The binder covers a sheet-like face of its target, where greasy side chains lie among many arginines and a lysine. The target is the 30S ribosomal protein S17 from Tremblaya princeps, a small protein of the kind that binds ribosomal RNA, and the binder is an 80-residue minibinder.

Target sequence: MARRRQGVVLRKVCPTTAVVALRSVRRHKLYKRSTVAVLRVFAHDPRRTTSAGSTATVRECRPVSRTKSWIVEYGA
Starting binder sequence: ENIIERVARNKERVRSLEREGDVYFLTFEAEEDGEIREYLIIFFEKDGRIVVFPDENEVIEYPREYAERMREVVREVESQ

Backbone model:
Amino acid sequence: MARRRQGVVLRKVCPTTAVVALRSVRRHKLYKRSTVAVLRVFAHDPRRTTSAGSTATVRECRPVSRTKSWIVEYGA
Amino acid sequence: ENIIERVARNKERVRSLEREGDVYFLTFEAEEDGEIREYLIIFFEKDGRIVVFPDENEVIEYPREYAERMREVVREVESQ
């Protein structure tokens, strides 16, 4: 089962597709430094519950389309 | 100390502030245990409150006074 990740909905491509911001953390133990970048993913939202500026929980899934390999999870 | 006040006290450690729609992306450096860490704080306003996403597994909602406080911080960072 793919890990659930929390992210921020940046925008909707269409009612059933959200662009979600996730974090990508890079650590350099030798230099004792870490950096962070935004990973933007396309998430399937079949119930059309996401809106820009809200939070969403997503997980990786089998590709729904060429660019959409994440899905919004619903409920707690 | 809440994350908004931590950022407010350390505005000079903000390395970037970007906006995408109504969502802000603020990167912030801190030194912890001899290690320099960059944090990505994602935040947006919702119904007069501020929702802050200080790391991957934490979401915090603050009342209106902190939304106003963060607006001040954003203005100060942008004026640098």
């Amino acid at each position: 089962m793919a890990r659930r990740r929390q992210g921020v909905v940046l925008r909707k491509v269409c009612p059933t597709t959200a662009v979600v911001a996730l974090r990508s953390v890079r650590r350099h133990k030798l230099y004792k430094r870490s950096t962070v970048a935004v990973l933007r993913v396309f998430a399937h939202d079949p119930r059309r519950t996401t809106s820009a500026g809200s939070t969403a929980t997503v997980r990786e899934c089998r590709p729904v389309s060429r660019t959409k390999s994440w899905i919004v999870e619903y409920g707690a | 100390e809440n994350i908004i006040e931590r950022v407010a006290r350390n505005k000079e450690r903000v390395r970037s502030l970007e906006r995408e729609g109504d969502v802000y992306f603020l990167t912030f450096e801190a030194e912890e245990d001899g290690e320099i860490r960059e944090y990505l704080i994602i935040f947006f306003e919702k119904d007069g409150r501020i929702v802050v996403f200080p790391d991957e597994n934490e979401v915090i909602e603050y009342p209106r006074e902190y939304a106003e406080r963060m607006r001040e911080v954003v203005r100060e960072v942008e004026s640098q």

The target's contact face is mostly strands. V8, L10, A21, V36 and V38 provide the greasy surface, while R5, R11, R23, R27, K32, R33 and R40 supply positive charge. The starting binder answers with both chemistries. Its V23, F25, L40, I42, F44 and F53 pack on the target, and its E20, E29, E35 and E56 form salt bridges. Along the target's edge, the backbones of binder I36 and E38 pair with those of target K32 and S34.

No binding has been measured here: a model computes both the structures and the effects on binding. Each variant is compared with the current lead, the best design so far, and replaces it only if the predicted effect is positive. The starting binder is the first lead.

## Variant: E38D

E38 sits on the binder's third strand. Its backbone pairs with target S34, while its side chain packs on T35 and V36 and hydrogen-bonds to the backbone of V36. The change to aspartate keeps the acid but shortens the side chain.

The predicted effect is negative, so E38 stays. D38 keeps the backbone pairing and the packing but loses the side-chain hydrogen bond to V36, probably because it is too short to reach. Elsewhere, binder E56 loses its salt bridge with target R5.

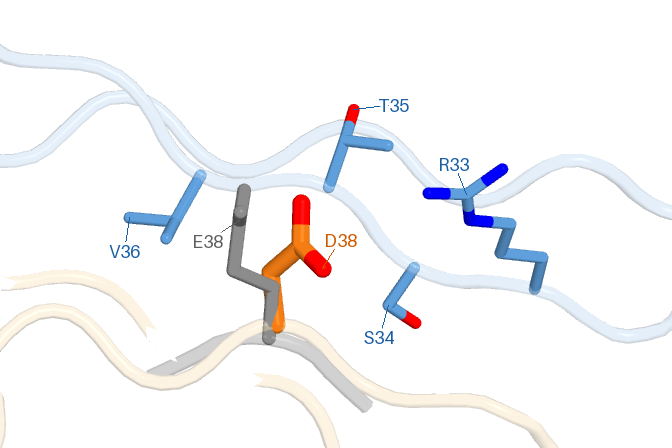
E38D beside target residues R33, S34, T35 and V36, with the old side chain in gray, the new one in orange and the target's residues in blue. The close-ups each come from a single predicted structure, whose polar contacts are dashed; some don't hold up in repeat predictions, and the text doesn't count them.

## Variant: I41V

I41, also on the third strand, only grazes target R23. Valine is slightly smaller and just as greasy.

Again the predicted effect is negative, and the lead is unchanged. V41 no longer holds any lasting contact with the target, and binder E20 stops packing on L10. The lost bulk may matter, though such a light contact explains little by itself.

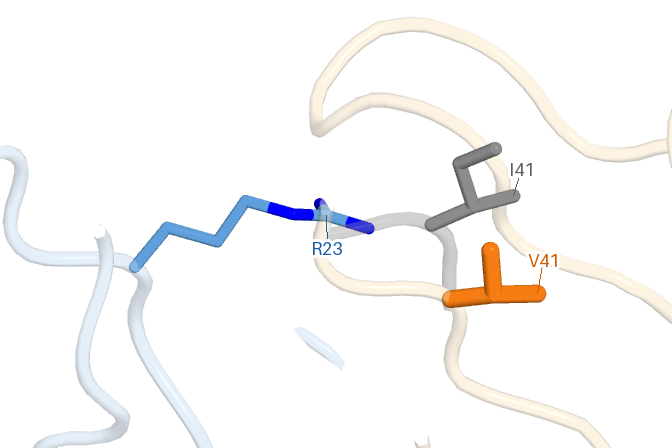
I41V beside target residue R23.

## Variant: I42L

Next along the strand, I42 packs on target V8 and R23. Leucine has the same number of carbons, arranged in a different shape.

This swap does not help either: the predicted effect is negative, and I42 is kept. The model does not place the variant reliably, so there are no new contacts to interpret. The shape of the side chain may matter here as well as its greasiness.

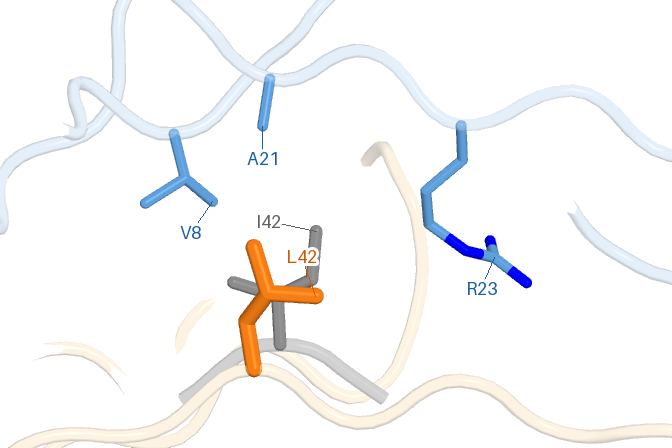
I42L beside target residues V8, A21 and R23.

## Variant: V51F

V51 lies on the fourth strand and lightly touches target T55. Phenylalanine puts a much larger aromatic ring in its place.

The predicted effect is neutral, and the lead keeps V51. The ring gains no lasting hold on the target, so the extra size seems to buy nothing. Binder R37 also moves out of the neighborhood of target R27, a pair of like charges.

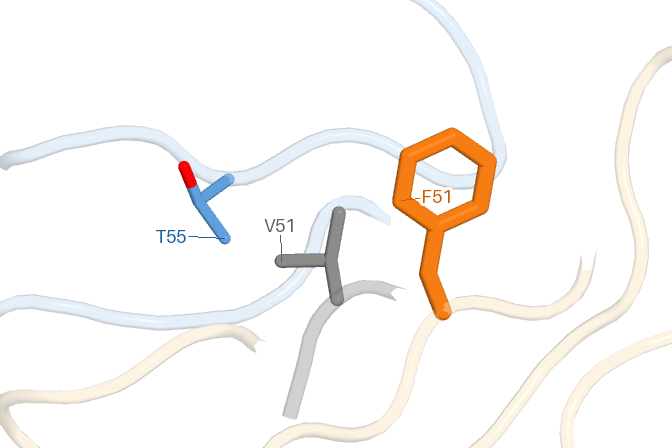
V51F beside target residue T55.

## Variant: E58Y

E58 is in the loop after the fourth strand and has no lasting contact with the target. Tyrosine replaces its negative charge with a large, mostly greasy aromatic side chain.

Here the predicted effect is positive, and E58Y joins the lead. Yet Y58 itself only skims target T55. Around it, binder E20 shifts from L10 to R40, F44 packs on A52, and K46 hydrogen-bonds to the backbone of A52, while F25 loses A21 and I42 loses V8. These mixed contacts do not explain the gain.

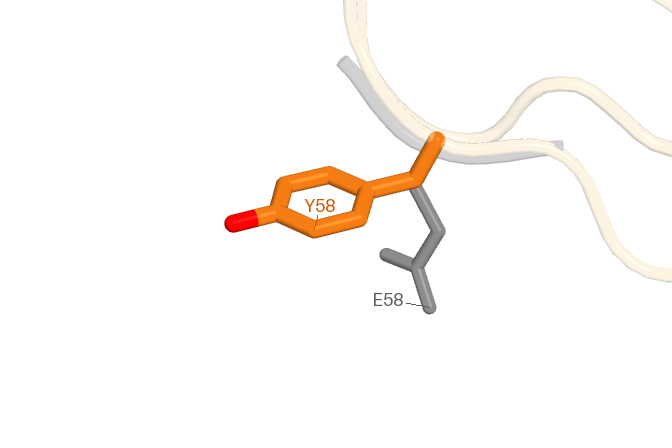
E58Y with the old binder laid onto the new pose; no target residue is close enough to be drawn.

## Variant: F53N

Binder F53, at the end of the fourth strand, packs on target V8 and G53, and its backbone hydrogen-bonds to R23. Asparagine exchanges the greasy ring for a small polar side chain.

The predicted effect is positive and large. F53N is carried forward, so the current lead now holds E58Y/F53N. N53 still packs on V8 and keeps the backbone hydrogen bond to R23, while its side chain adds another to the same arginine. A polar group probably suits this spot beside R23 better than a ring. Binder E20, V23 and F25 also regain L10, V8 and A21 respectively, although the contacts with A52 disappear.

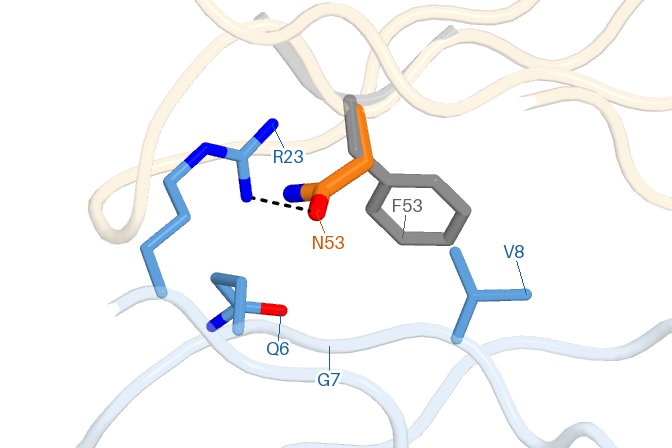
F53N beside target residues Q6, G7, V8 and R23, with the old binder laid onto the new pose.

## Variant: P54S

P54 follows N53 in the loop and makes slight contact with target R23. Serine is smaller, polar and more flexible in its backbone.

The predicted effect is negative and large, so P54 remains. S54 touches R23 as lightly as before, and the backbone of binder D55 even gains a hydrogen bond to R23. But I42 no longer packs on R23, nor N53 on V8. Proline's rigidity may help hold this loop in place.

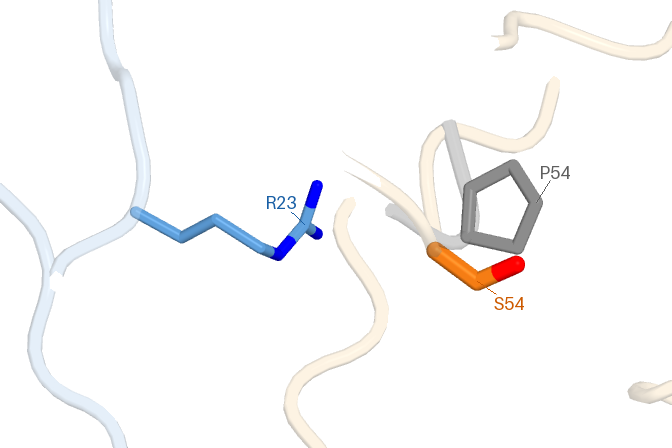
P54S beside target residue R23.

## Variant: V23W

V23, on the second strand, packs on target V8 and L10. Tryptophan is far larger and aromatic.

The predicted effect is negative, and V23 stays in the lead. W23 actually touches more: it keeps V8 and L10, adds G53, and hydrogen-bonds to the backbone of L10. Its neighbors pay, as E20 leaves L10 for R40, F25 loses A21 and L40 loses V38. The side chain is probably too bulky for this position.

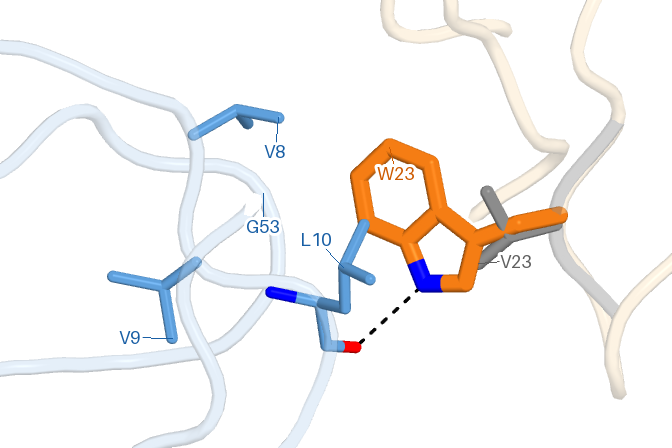
V23W beside target residues V8, V9, L10 and G53, with the old binder laid onto the new pose.

## Variant: F25E

F25 shares the second strand and packs on target L10, A21 and V38. Glutamate brings a negative charge to this greasy patch.

The predicted effect is strongly negative, and F25 is retained. E25 does form a salt bridge with R40 and still packs on L10, but the binder settles differently on the target. T27 and E29 pick up contacts around V36 and A37, while V23 loses both V8 and L10. One new salt bridge apparently cannot repay the cost of placing charge among greasy residues.

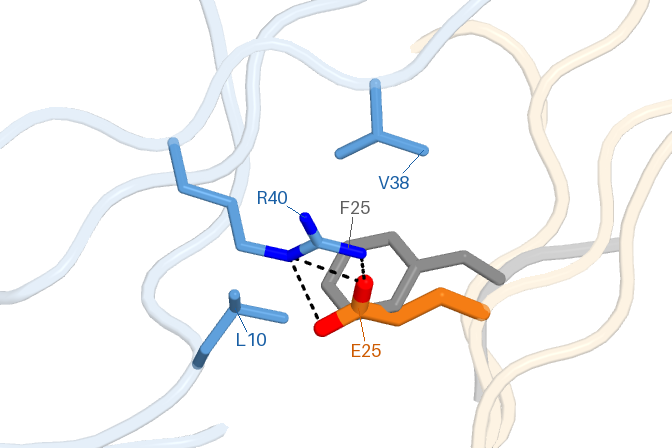
F25E beside target residues L10, V38 and R40, with the old binder laid onto the new pose.

## Variant: E56V

In the current lead, the loop residue E56 forms salt bridges with target R3 and R5, and its backbone pairs with that of Q6. Valine is greasy and uncharged.

The predicted effect is negative, again by a large margin, and E56 stays. V56 packs on Q6 but has lost the salt bridges and the backbone pairing. Losing the negative charge beside two arginines is the likely reason. Farther away, V23 loses V8 and F25 loses L10.

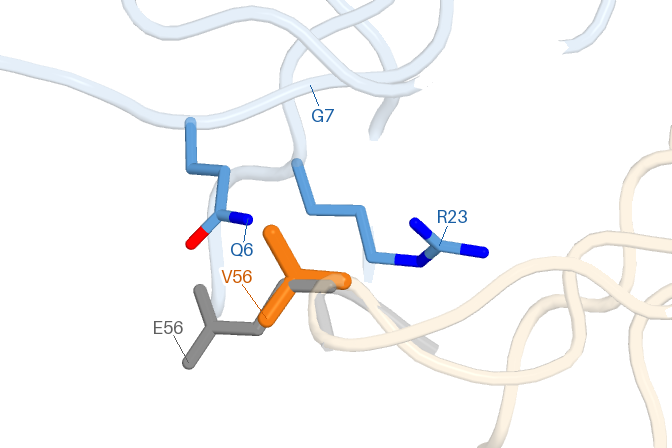
E56V beside target residues Q6, G7 and R23, with the old binder laid onto the new pose.

## Variant: F25I

This variant returns to F25 and its contacts with L10, A21 and V38. Isoleucine is greasy like phenylalanine, but smaller and not aromatic.

The predicted effect is neutral, and the lead keeps F25. I25 packs only on V38, but there is compensation nearby: I42 reaches A21, L40 packs on A37, and E18 forms a salt bridge with R40. Greasiness probably matters more here than an aromatic ring.

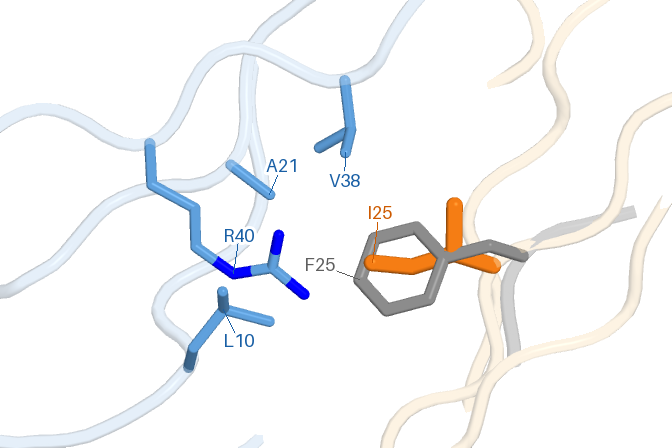
F25I beside target residues L10, A21, V38 and R40.

## Variant: V23A

At V23, which packs on V8 and L10, alanine keeps the greasy character but removes most of the side chain.

The predicted effect is negative, and the lead stands. A23 has no lasting contact with the target, presumably because it is too small to fill the space. F25 also loses A21 and V38, while F44 turns toward V9 and L10.

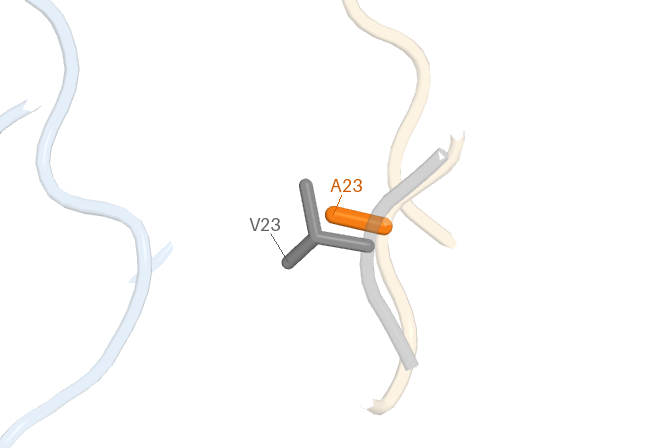
V23A with the old binder laid onto the new pose; no target residue is close enough to be drawn.

## Variant: E56T

E56 again starts with its salt bridges to R3 and R5 and its pairing with Q6. Threonine is polar but carries no charge.

The predicted effect is negative and large, so E56 is kept. T56 holds none of these contacts, and V23 loses V8 and L10 as well. Polarity without charge is probably not enough beside the arginines.

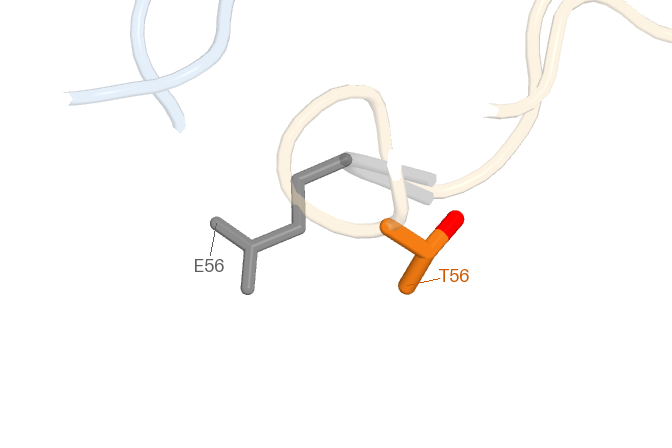
E56T with the old binder laid onto the new pose; no target residue is close enough to be drawn.

## Variant: E29D

E29, on the second strand, forms a salt bridge with target R33. Aspartate has the same charge on a shorter side chain.

The predicted effect is strongly negative, and E29 remains. Yet D29 still forms the salt bridge, and no other contact changes. The shorter reach may strain the interaction, but the contacts do not show it.

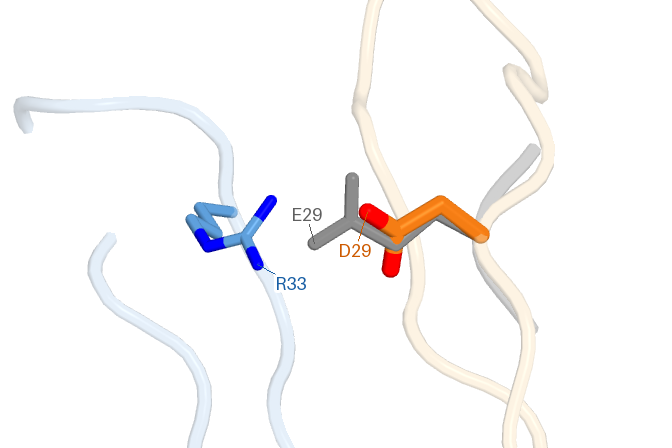
E29D beside target residue R33.

## Variant: R37K

R37 on the third strand lies near target R27, positive beside positive. Lysine keeps the charge.

The predicted effect is neutral, so the lead does not change. K37 only brushes S34 and no longer sits close to R27. With the charge preserved, little else seems to depend on this swap.

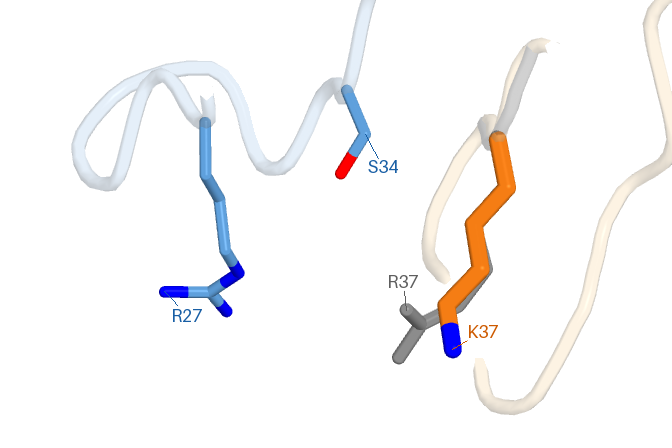
R37K beside target residues R27 and S34.

## Variant: I36V

I36 pairs through its backbone with target K32 and S34, and its side chain packs on R33. Valine is one carbon smaller.

The predicted effect is neutral, and I36 stays. V36 of the binder keeps every one of these contacts, so the slightly smaller side chain appears sufficient.

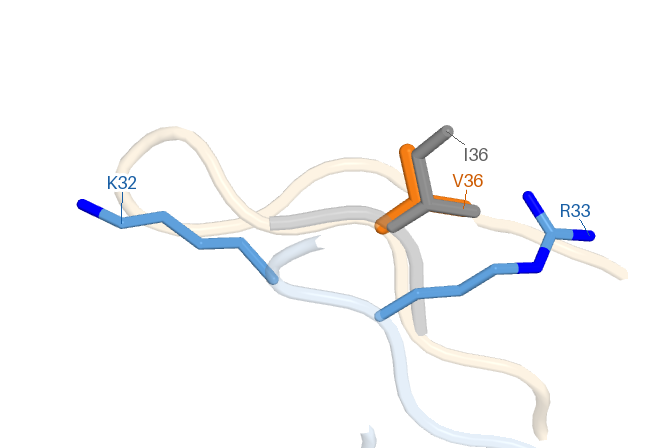
I36V beside target residues K32 and R33.

## Variant: D55A

D55, in the loop between P54 and E56, lightly touches target Q6 and R23. Alanine removes its negative charge.

The predicted effect is negative, and D55 is kept. The backbones of A55 and Y58 gain hydrogen bonds to R23 and Q6, but I42 stops packing on R23. An acid near this arginine is probably worth more than the new bonds.

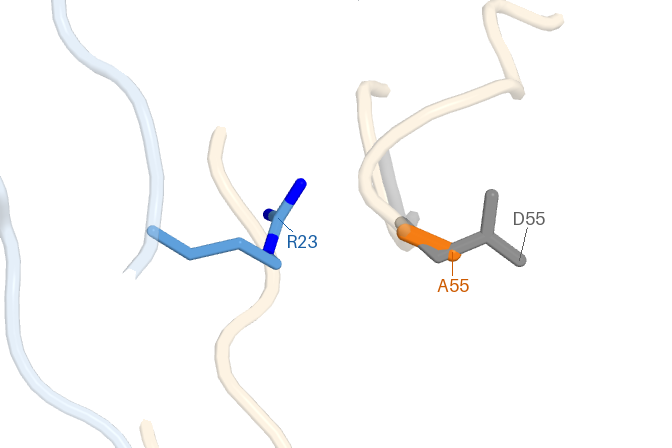
D55A beside target residue R23.

## Variant: F44H

F44, on the third strand, packs on target V8, G53, S54 and T55. Histidine is also aromatic, but smaller and more polar.

The predicted effect is negative and large, so F44 stays. H44 keeps only G53, and E20, V23 and F25 lose L10, V8 and A21. The spot probably needs a larger, greasier ring.

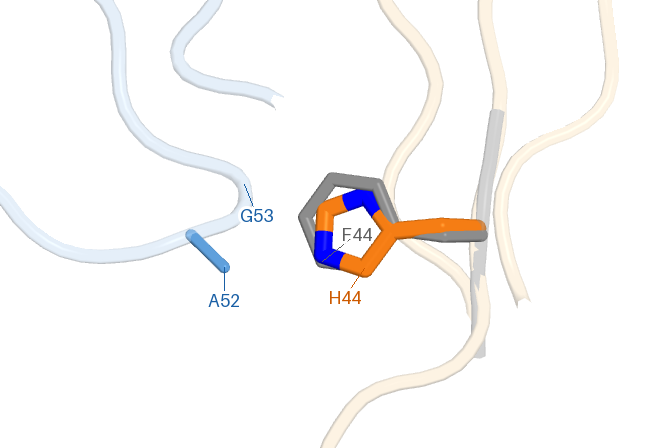
F44H beside target residues A52 and G53, with the old binder laid onto the new pose.

## The final design

The overall best is the lead carrying E58Y/F53N. Compared with the starting binder, its predicted effect is positive and large, and the model is confident in its interface.

Final binder sequence: ENIIERVARNKERVRSLEREGDVYFLTFEAEEDGEIREYLIIFFEKDGRIVVNPDENYVIEYPREYAERMREVVREVESQ

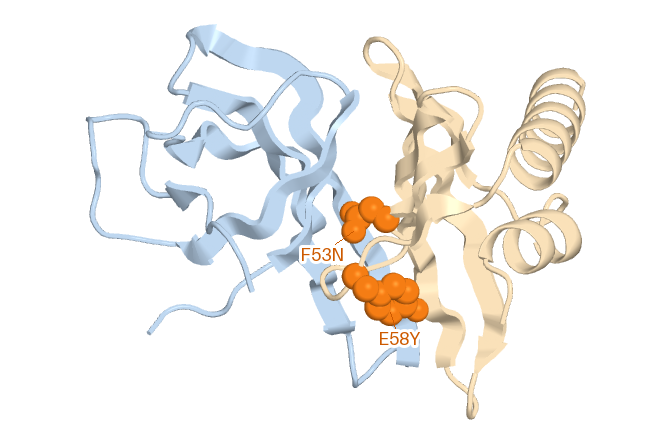
The whole final complex, with the target in pale blue, the binder in pale orange and the changed side chains E58Y and F53N as orange spheres.

## What this target wants from a binder

The predictions favor a greasy center framed by acids. Position 23 wants a medium-sized greasy side chain, since both alanine and tryptophan do worse. Position 25 needs greasiness but not necessarily a ring, and position 44 favors phenylalanine over histidine. Isoleucine is preferred at 41 and 42, while valine serves equally well at 36.

Around that center, the target's arginines call for acids. Glutamate is favored at 29, 38 and 56, where shortening it or removing its charge is costly, and aspartate is favored at 55. At 53, beside R23, a small polar asparagine is much better than phenylalanine. Proline is best kept at 54. Tyrosine helps at 58, for reasons the contacts leave open.

What to avoid is charge within the greasy center, loss of acids facing arginines, and the assumption that more contacts mean better binding: tryptophan at 23 gains contacts of its own and still fares worse in the predictions.